# Nanobody substitutions at a helix and strand of a Flavobacteriales methyltransferase

The target was a type 11 methyltransferase from Flavobacteriales, possibly a single domain of it, and the binder was a 121-residue nanobody.

Target sequence: MTLSIEIFKTNIQQHKDAERIAQKLQSFFPDAAITFDLEDCDRILRIMTPNNDLNKVPELVKQNGFECEVLL

Starting nanobody: EVQLVESGGGLVQAGGFLRLSCELRGSTSSPYTEAWFRQAPGKEREFVAGMGVFTSYNEFVKGRFTISRDNAKSTVYLQMSSLKPEDTAIYFCARSRRIIVRFLPEEFDYWGRGTQVTVSS

Co-folded model of the target and the binder:
């Protein structure tokens, strides 16, 4: 079993927006542990899951009107 | 400094009820996720109820406990009814600045000192 962890920088400012996106991400990745840290300067989205293609995460966030890129 | 202050614990008879309160003091931002955990002697801390993106309950307390929030008072409540001796434990409230989907103890940044709940037969 491989646990995949990805950390993304976003420009999400409001808790309500992060909630909405977290719900959409969870429907795409039902086995994931999803968190947002909006107090971080990079407004971090973290996703941790055993078996998912996380390349779709930035696309989904962008489709909902926000920036999202992998934080190296 | 952020501080969580629990209150409302005590000794009750089986079948009784209690309302636990958890007040957030010293916060400069609104912590997003709140939860209650409990720990009985010799056991690991276990999840009881949480309020975040979703409201969730441990199977052992569903239908008997209700979590709620009063944002104006910066307070989270745990209404406990139909109490059983196996509910005896120290109850801890926890908060995180993060938006959390799954209520794992390691995701919580702030913890209260706990309030004792004892349910007698």
């Amino acid at each position: 079993m491989t646990l995949s962890i990805e950390i993304f920088k976003t420009n999400i400012q409001q808790h309500k927006d992060a909630e909405r996106i977290a719900q959409k991400l969870q429907s795409f990745f039902p086995d994931a542990a999803i968190t947002f840290d909006l107090e971080d300067c990079d407004r971090i989205l973290r996703i941790m899951t055993p078996n998912n293609d996380l390349n779709k995460v930035p696309e989904l966030v962008k489709q909902n009107g926000f920036e999202c890129e992998v934080l190296l | 400094e952020v501080q969580l202050v629990e209150s409302g614990g005590g000794l009750v008879q089986a079948g009784g009820f209690l309302r636990l309160s958890c007040e957030l003091r010293g916060s400069t931002s609104s912590p997003y996720t709140e939860a209650w955990f409990r720990q009985a002697p010799g056991k690991e801390r276990e999840f009881v109820a949480g309020m975040g993106v979703f409201t969730s309950y441990n199977e052992f307390v569903k239908g008997r406990f209700t979590i709620s929030r009063d944002n104006a008072k910066s307070t989270v409540y745990l209404q406990m009814s139909s109490l059983k001796p196996e509910d005896t434990a120290i109850y801890f409230c926890a908060r995180s600045r993060r938006i959390i989907v799954r209520f794992l103890p390691e995701e919580f940044d702030y913890w209260g000192r706990g309030t004792q709940v004892t349910v007698s037969s």

Residues were numbered sequentially along each chain, without an antibody numbering scheme. The site comprised a target helix (His15 to Gln26), a strand (Ala33 to Asp37), its flanking loops and Arg46 on another strand. All structures, and all gains or losses in binding, were computational estimates rather than measurements.

In the starting nanobody, Ile99 and Val101 of CDR3 formed backbone hydrogen bonds with target Phe36 and Ile34, while Arg98 lay along the same strand. Binder Arg97 made salt bridges with target Asp37 and Glu39, and binder Glu107 made one with target Arg46. Val53 and Phe54 of CDR2 rested on target Gln23.

## The periphery and the later part of CDR3

The first design, carrying P31S in CDR1 and N58A in CDR2, was predicted to bind better than the starting nanobody. Neither position touched the target consistently before or after, so contacts did not explain the gain. Both substitutions were carried forward.

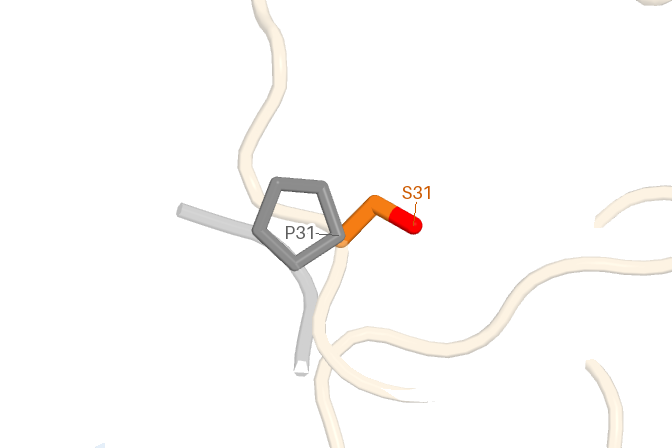
Close-up of P31S, with the old side chain gray and the new one orange; target residues, blue in the close-ups, are too distant to appear here. Here and below, any dashes link polar atoms that lie close in one sampled model; a bond that most other predictions lack is treated as absent in the text.

Once R102P was made, the modelled interaction was strengthened. Binder Arg102 had hydrogen-bonded to the backbone of target Asp31, whereas proline only grazed target Gln26, Ala32 and Ala33. Binder Val101 also lost its packing against target Ile34. Proline restricts the backbone and may have held CDR3 in a suitable shape. It was retained.

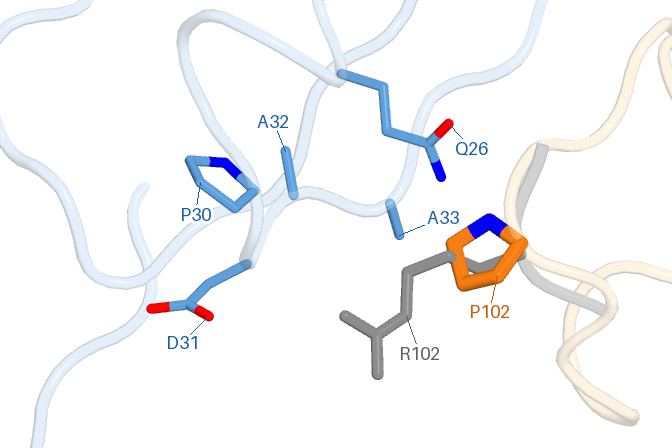
R102P beside target Gln26, Asp31, Ala32 and Ala33.

Taken together, L104R and E107L gave tighter predicted binding than the best design so far. Binder Leu104 had only brushed target Ala33, but arginine packed against it and hydrogen-bonded to the backbone of target Asp31. Leu107 gave up the salt bridge to target Arg46, keeping only faint contacts. Elsewhere, binder Val53 shifted from target Gln23 to His15, Lys16 and Glu19, and two CDR1 contacts disappeared. Neither substitution could be credited separately, and this design became the best so far.

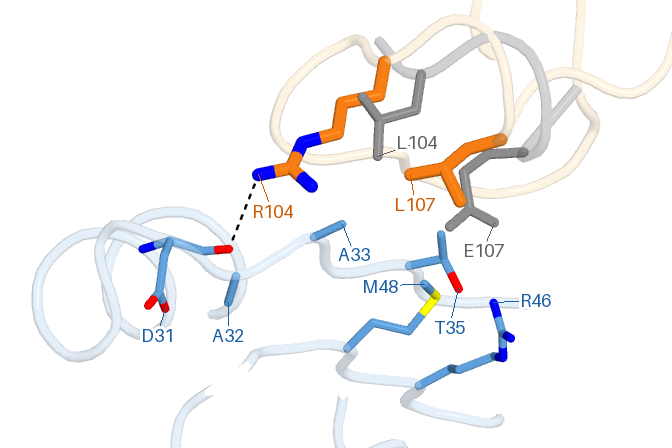
L104R and E107L near target Asp31, Ala33, Thr35 and Arg46.

## CDR3 along the target strand

Under S31D and I100V, predicted affinity went down. Binder position 31 stayed out of steady contact, and Val100 packed against target Thr35, which isoleucine had only skimmed. Binder Ile99 exchanged contact with target Ala18 for Leu38. These small shifts offered no clear explanation, and the pair was discarded.

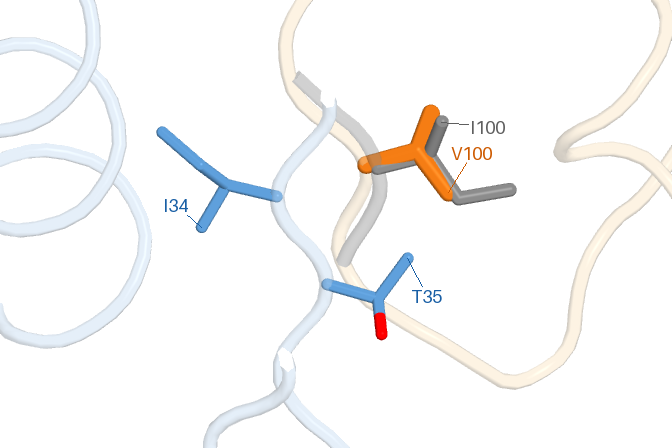
I100V next to target Ile34 and Thr35.

In comparison with the best design so far, the binder carrying R97K and V101A showed a large predicted loss of affinity. No reliable bound arrangement emerged. Binder Arg97 had paired with target Asp37 and Glu39, and Val101 had packed against target Ala22, Gln23 and Gln26. Lysine keeps the charge but offers fewer hydrogen bonds, and alanine fills less space, so either could have been responsible.

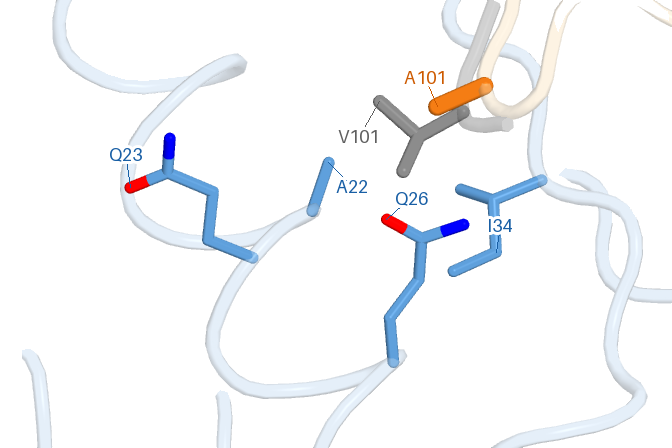
V101A among target Ala22, Gln23, Gln26 and Ile34.

Versus the best design so far, the V101T variant was computed to be the weaker binder. Threonine kept the backbone bond to target Ile34 and added a hydrogen bond to Gln26, but lost valine's packing against the helix. Binder Pro102 also lost its contact with target Gln26. Because threonine and valine have similar shapes, the result suggested that this position needed a nonpolar surface. Valine was kept.

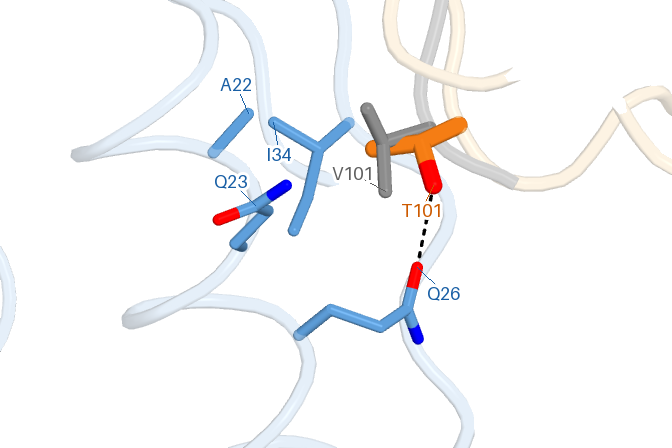
V101T with target Ala22, Gln23, Gln26 and Ile34.

The design with R98H and V101Y was predicted to bind far worse. Its placement on the target was uncertain. Binder Arg98 had stretched across target Thr35, Phe36 and Asp37, which the shorter histidine might not span, and tyrosine may have crowded valine's space between helix and strand. Neither was adopted.

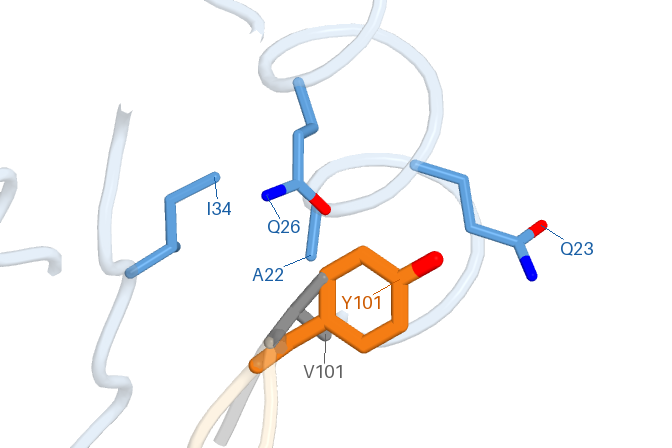
V101Y near target Ala22, Gln23, Gln26 and Ile34.

## Contacts with the target helix

Once F54W and P102W were made, the modelled interaction was severely undermined. Binder Phe54 had packed against target Glu19 and Gln23, with a backbone hydrogen bond to Glu19, and Pro102 had rested on target Gln26. With two bulky tryptophans there, no dependable complex formed, possibly through crowding. Both were set aside.

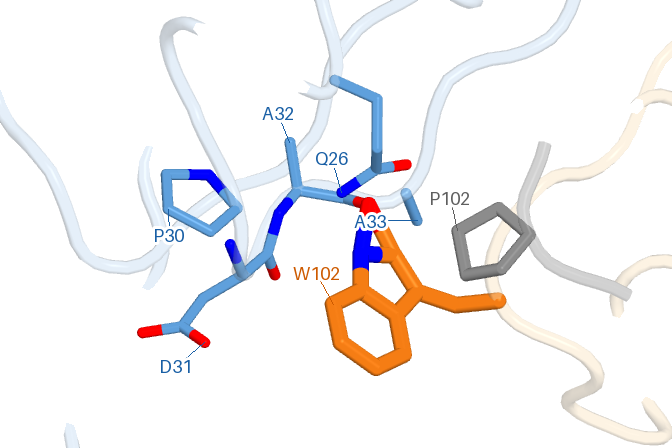
P102W beside target Gln26, Asp31, Ala32 and Ala33.

Taken alone, I99E was expected to bind much less tightly than the best design so far. Binder Ile99 had nestled among target His15, Ala18, Glu19 and Phe36, and the variant could not be placed reliably. Burying a charge in this partly hydrophobic recess was probably costly, so isoleucine stayed.

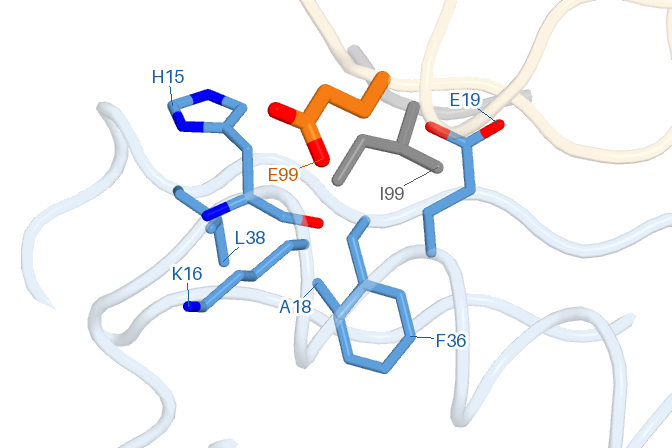
I99E, laid onto the earlier design's pose, with target His15, Ala18, Glu19 and Phe36.

## The two ends of the paired strand

Under R98S and F103K, computed affinity fell sharply. No well-defined complex was obtained. Serine removed most of the side chain that had covered target Thr35 to Asp37. Binder Phe103 had made no lasting target contact, though it might have supported the loop. The pair was dropped.

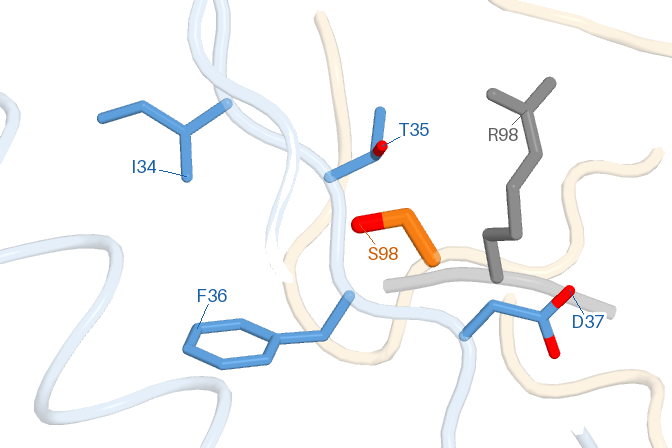
R98S, laid onto the earlier design's pose, with target Ile34, Thr35, Phe36 and Asp37.

Compared with the best design so far, the binder carrying S56R and R98S showed a large loss of predicted affinity. Position 56 in CDR2 made no persistent contact as either residue, while Ser98 only grazed the three target residues that arginine had covered. New packing by binder Val53, Arg97 and Leu107 did not compensate. The recurrence of R98S implicated the lost strand coverage without isolating it, and neither substitution was kept.

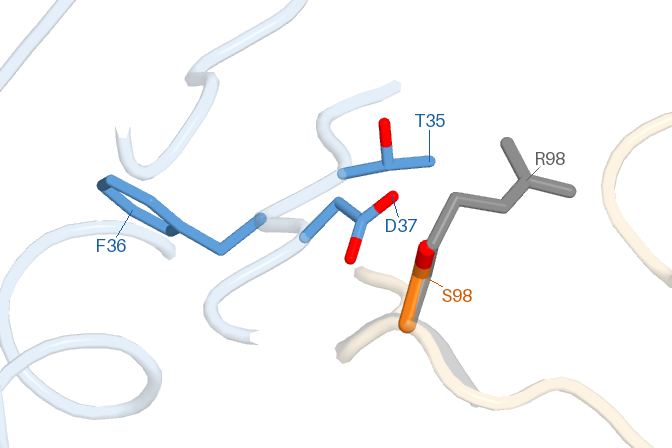
R98S against target Thr35, Phe36 and Asp37.

Versus the best design so far, the P102H variant was predicted to be a far weaker binder. Proline's contact with target Gln26 gave way to an uncertain placement of the whole nanobody. Flexible arginine had been accommodated here earlier, so the loss may have reflected an ill-fitting aromatic ring as well as a looser backbone. Proline remained.

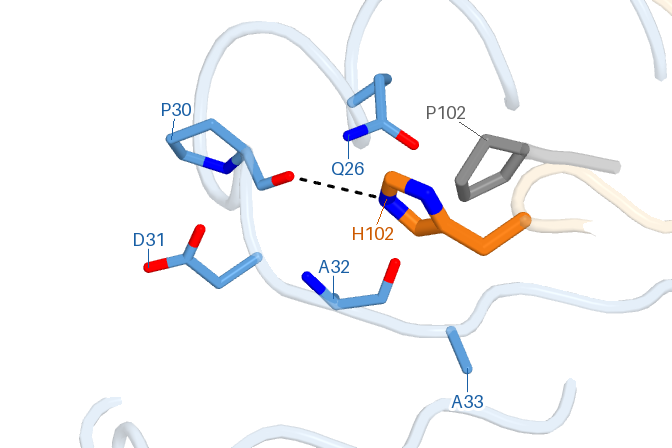
P102H near target Gln26, Asp31, Ala32 and Ala33.

The design with S29D and R98Y was computed to bind worse. Binder position 29 in CDR1 lost its faint contact with target Glu39, perhaps through charge repulsion. Tyr98 packed against target Phe36 and Asp37 but not Thr35, and binder Arg97, Ile99 and Pro102 each lost a packing contact, although Ile99 gained one with target Leu38. Removing arginine's positive charge from beside target Arg46 brought no net benefit in this pair, which was discarded.

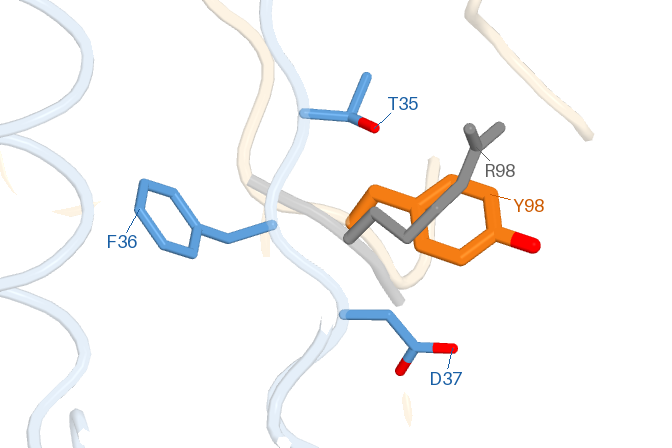
R98Y along target Thr35, Phe36 and Asp37.

## The space between helix and strand, and its edges

Once I99Q was made, the predicted interaction was greatly weakened. No credible complex replaced the one in which isoleucine had packed between the target's helix and Phe36. Glutamine is neutral, so polarity or shape appeared to matter even without charge. It was not retained.

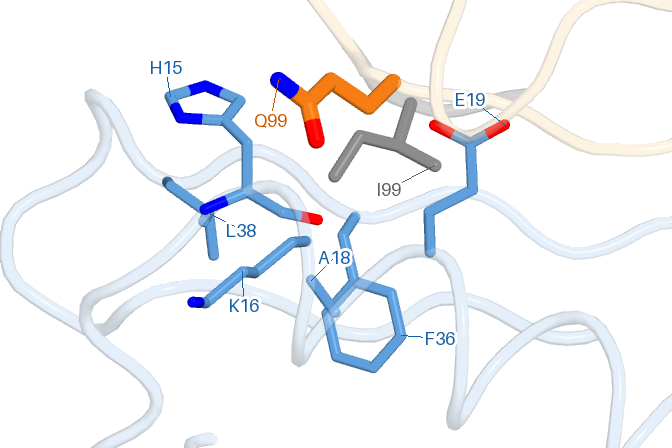
I99Q, laid onto the earlier design's pose, with target His15, Ala18, Glu19 and Phe36.

On its own, I99R was expected to bind far less tightly than the best design so far. Again the nanobody had no reliable position. Arginine might in principle have paired with target Glu19, but like glutamate and glutamine it apparently could not replace isoleucine's hydrophobic packing. Isoleucine was kept.

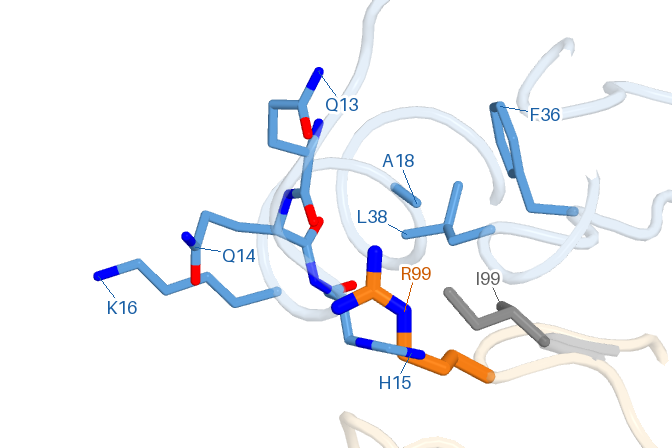
I99R, laid onto the earlier design's pose, with target His15, Lys16, Ala18 and Phe36.

Under F54Y and P102F, modelled affinity dropped steeply. The contacts of binder Phe54 with target Glu19 and Gln23, and of Pro102 with target Gln26, could no longer be assigned. Tyrosine added only a hydroxyl, and histidine at 102 had caused a large loss by itself, so P102F was the likelier cause. Neither was adopted.

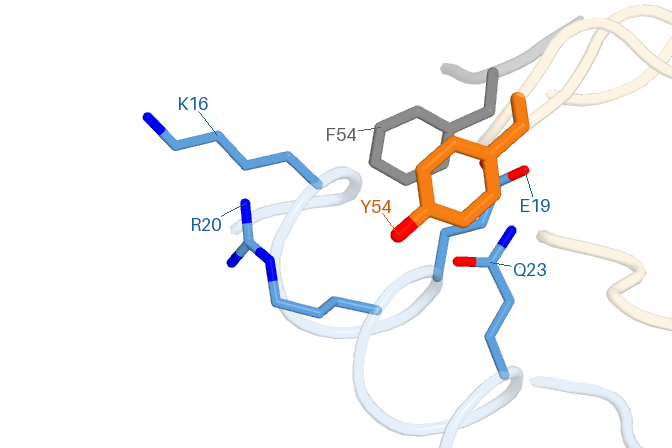
F54Y, laid onto the earlier design's pose, with target Lys16, Glu19, Arg20 and Gln23.

Relative to the best design so far, the binder carrying I100F and V101F showed a large predicted loss of affinity. No settled binding mode was found. Binder Ile100 had only skimmed target Ile34 and Thr35, whereas Val101 had fitted against the helix. Adjacent aromatic rings may have obstructed the backbone pairing with the target strand, and both were discarded.

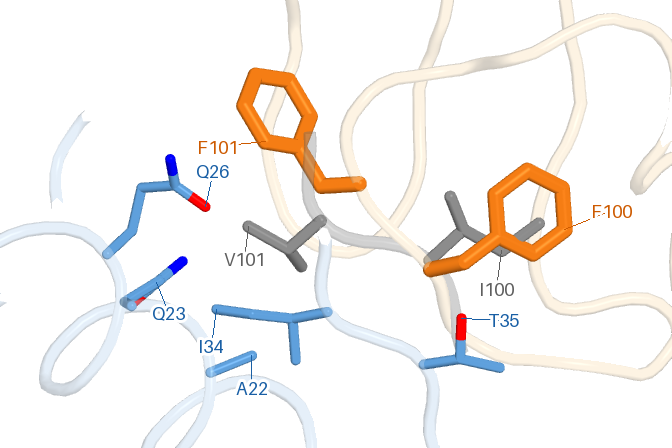
I100F and V101F among target Ala22, Gln23, Gln26, Ile34 and Thr35.

## The interface as a whole

The best design overall carried P31S, N58A, R102P, L104R and E107L. It had a confidently modelled interface and was predicted to bind far better than the starting nanobody.

Final nanobody: EVQLVESGGGLVQAGGFLRLSCELRGSTSSSYTEAWFRQAPGKEREFVAGMGVFTSYAEFVKGRFTISRDNAKSTVYLQMSSLKPEDTAIYFCARSRRIIVPFRPELFDYWGRGTQVTVSS

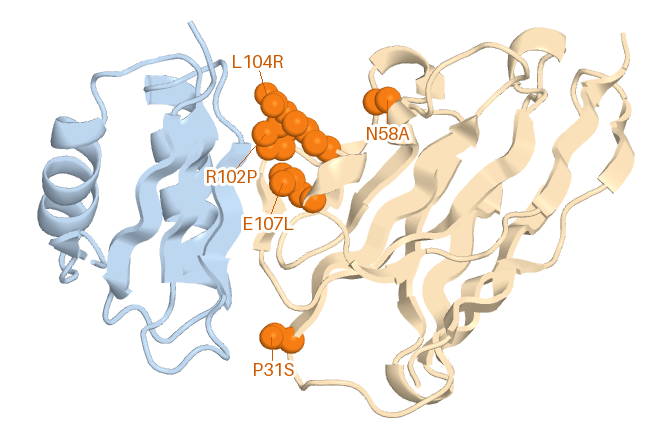
The final complex, with the target pale blue, the binder pale orange and side chains that differ from the start shown as orange spheres.

The predictions favored a CDR3 that paired with the backbone of target Ile34 and Phe36 and placed branched hydrophobic side chains, Ile99 and Val101, against the helix. Proline was the preferred residue tested at binder position 102. Binder Arg97 met the acidic target Asp37 and Glu39, Arg98 covered the strand, and Arg104 reached the backbone of target Asp31, although none of these arginines was tested alone. Binder Val53 and Phe54 supplied further nonpolar contact with the helix, while the salt bridge to target Arg46 appeared dispensable.

The predictions disfavored polar or charged side chains at binder position 99, threonine at 101 and aromatic rings at 102. On the less direct evidence of paired substitutions, they also argued against shrinking or enlarging Val101 and against replacing Arg98.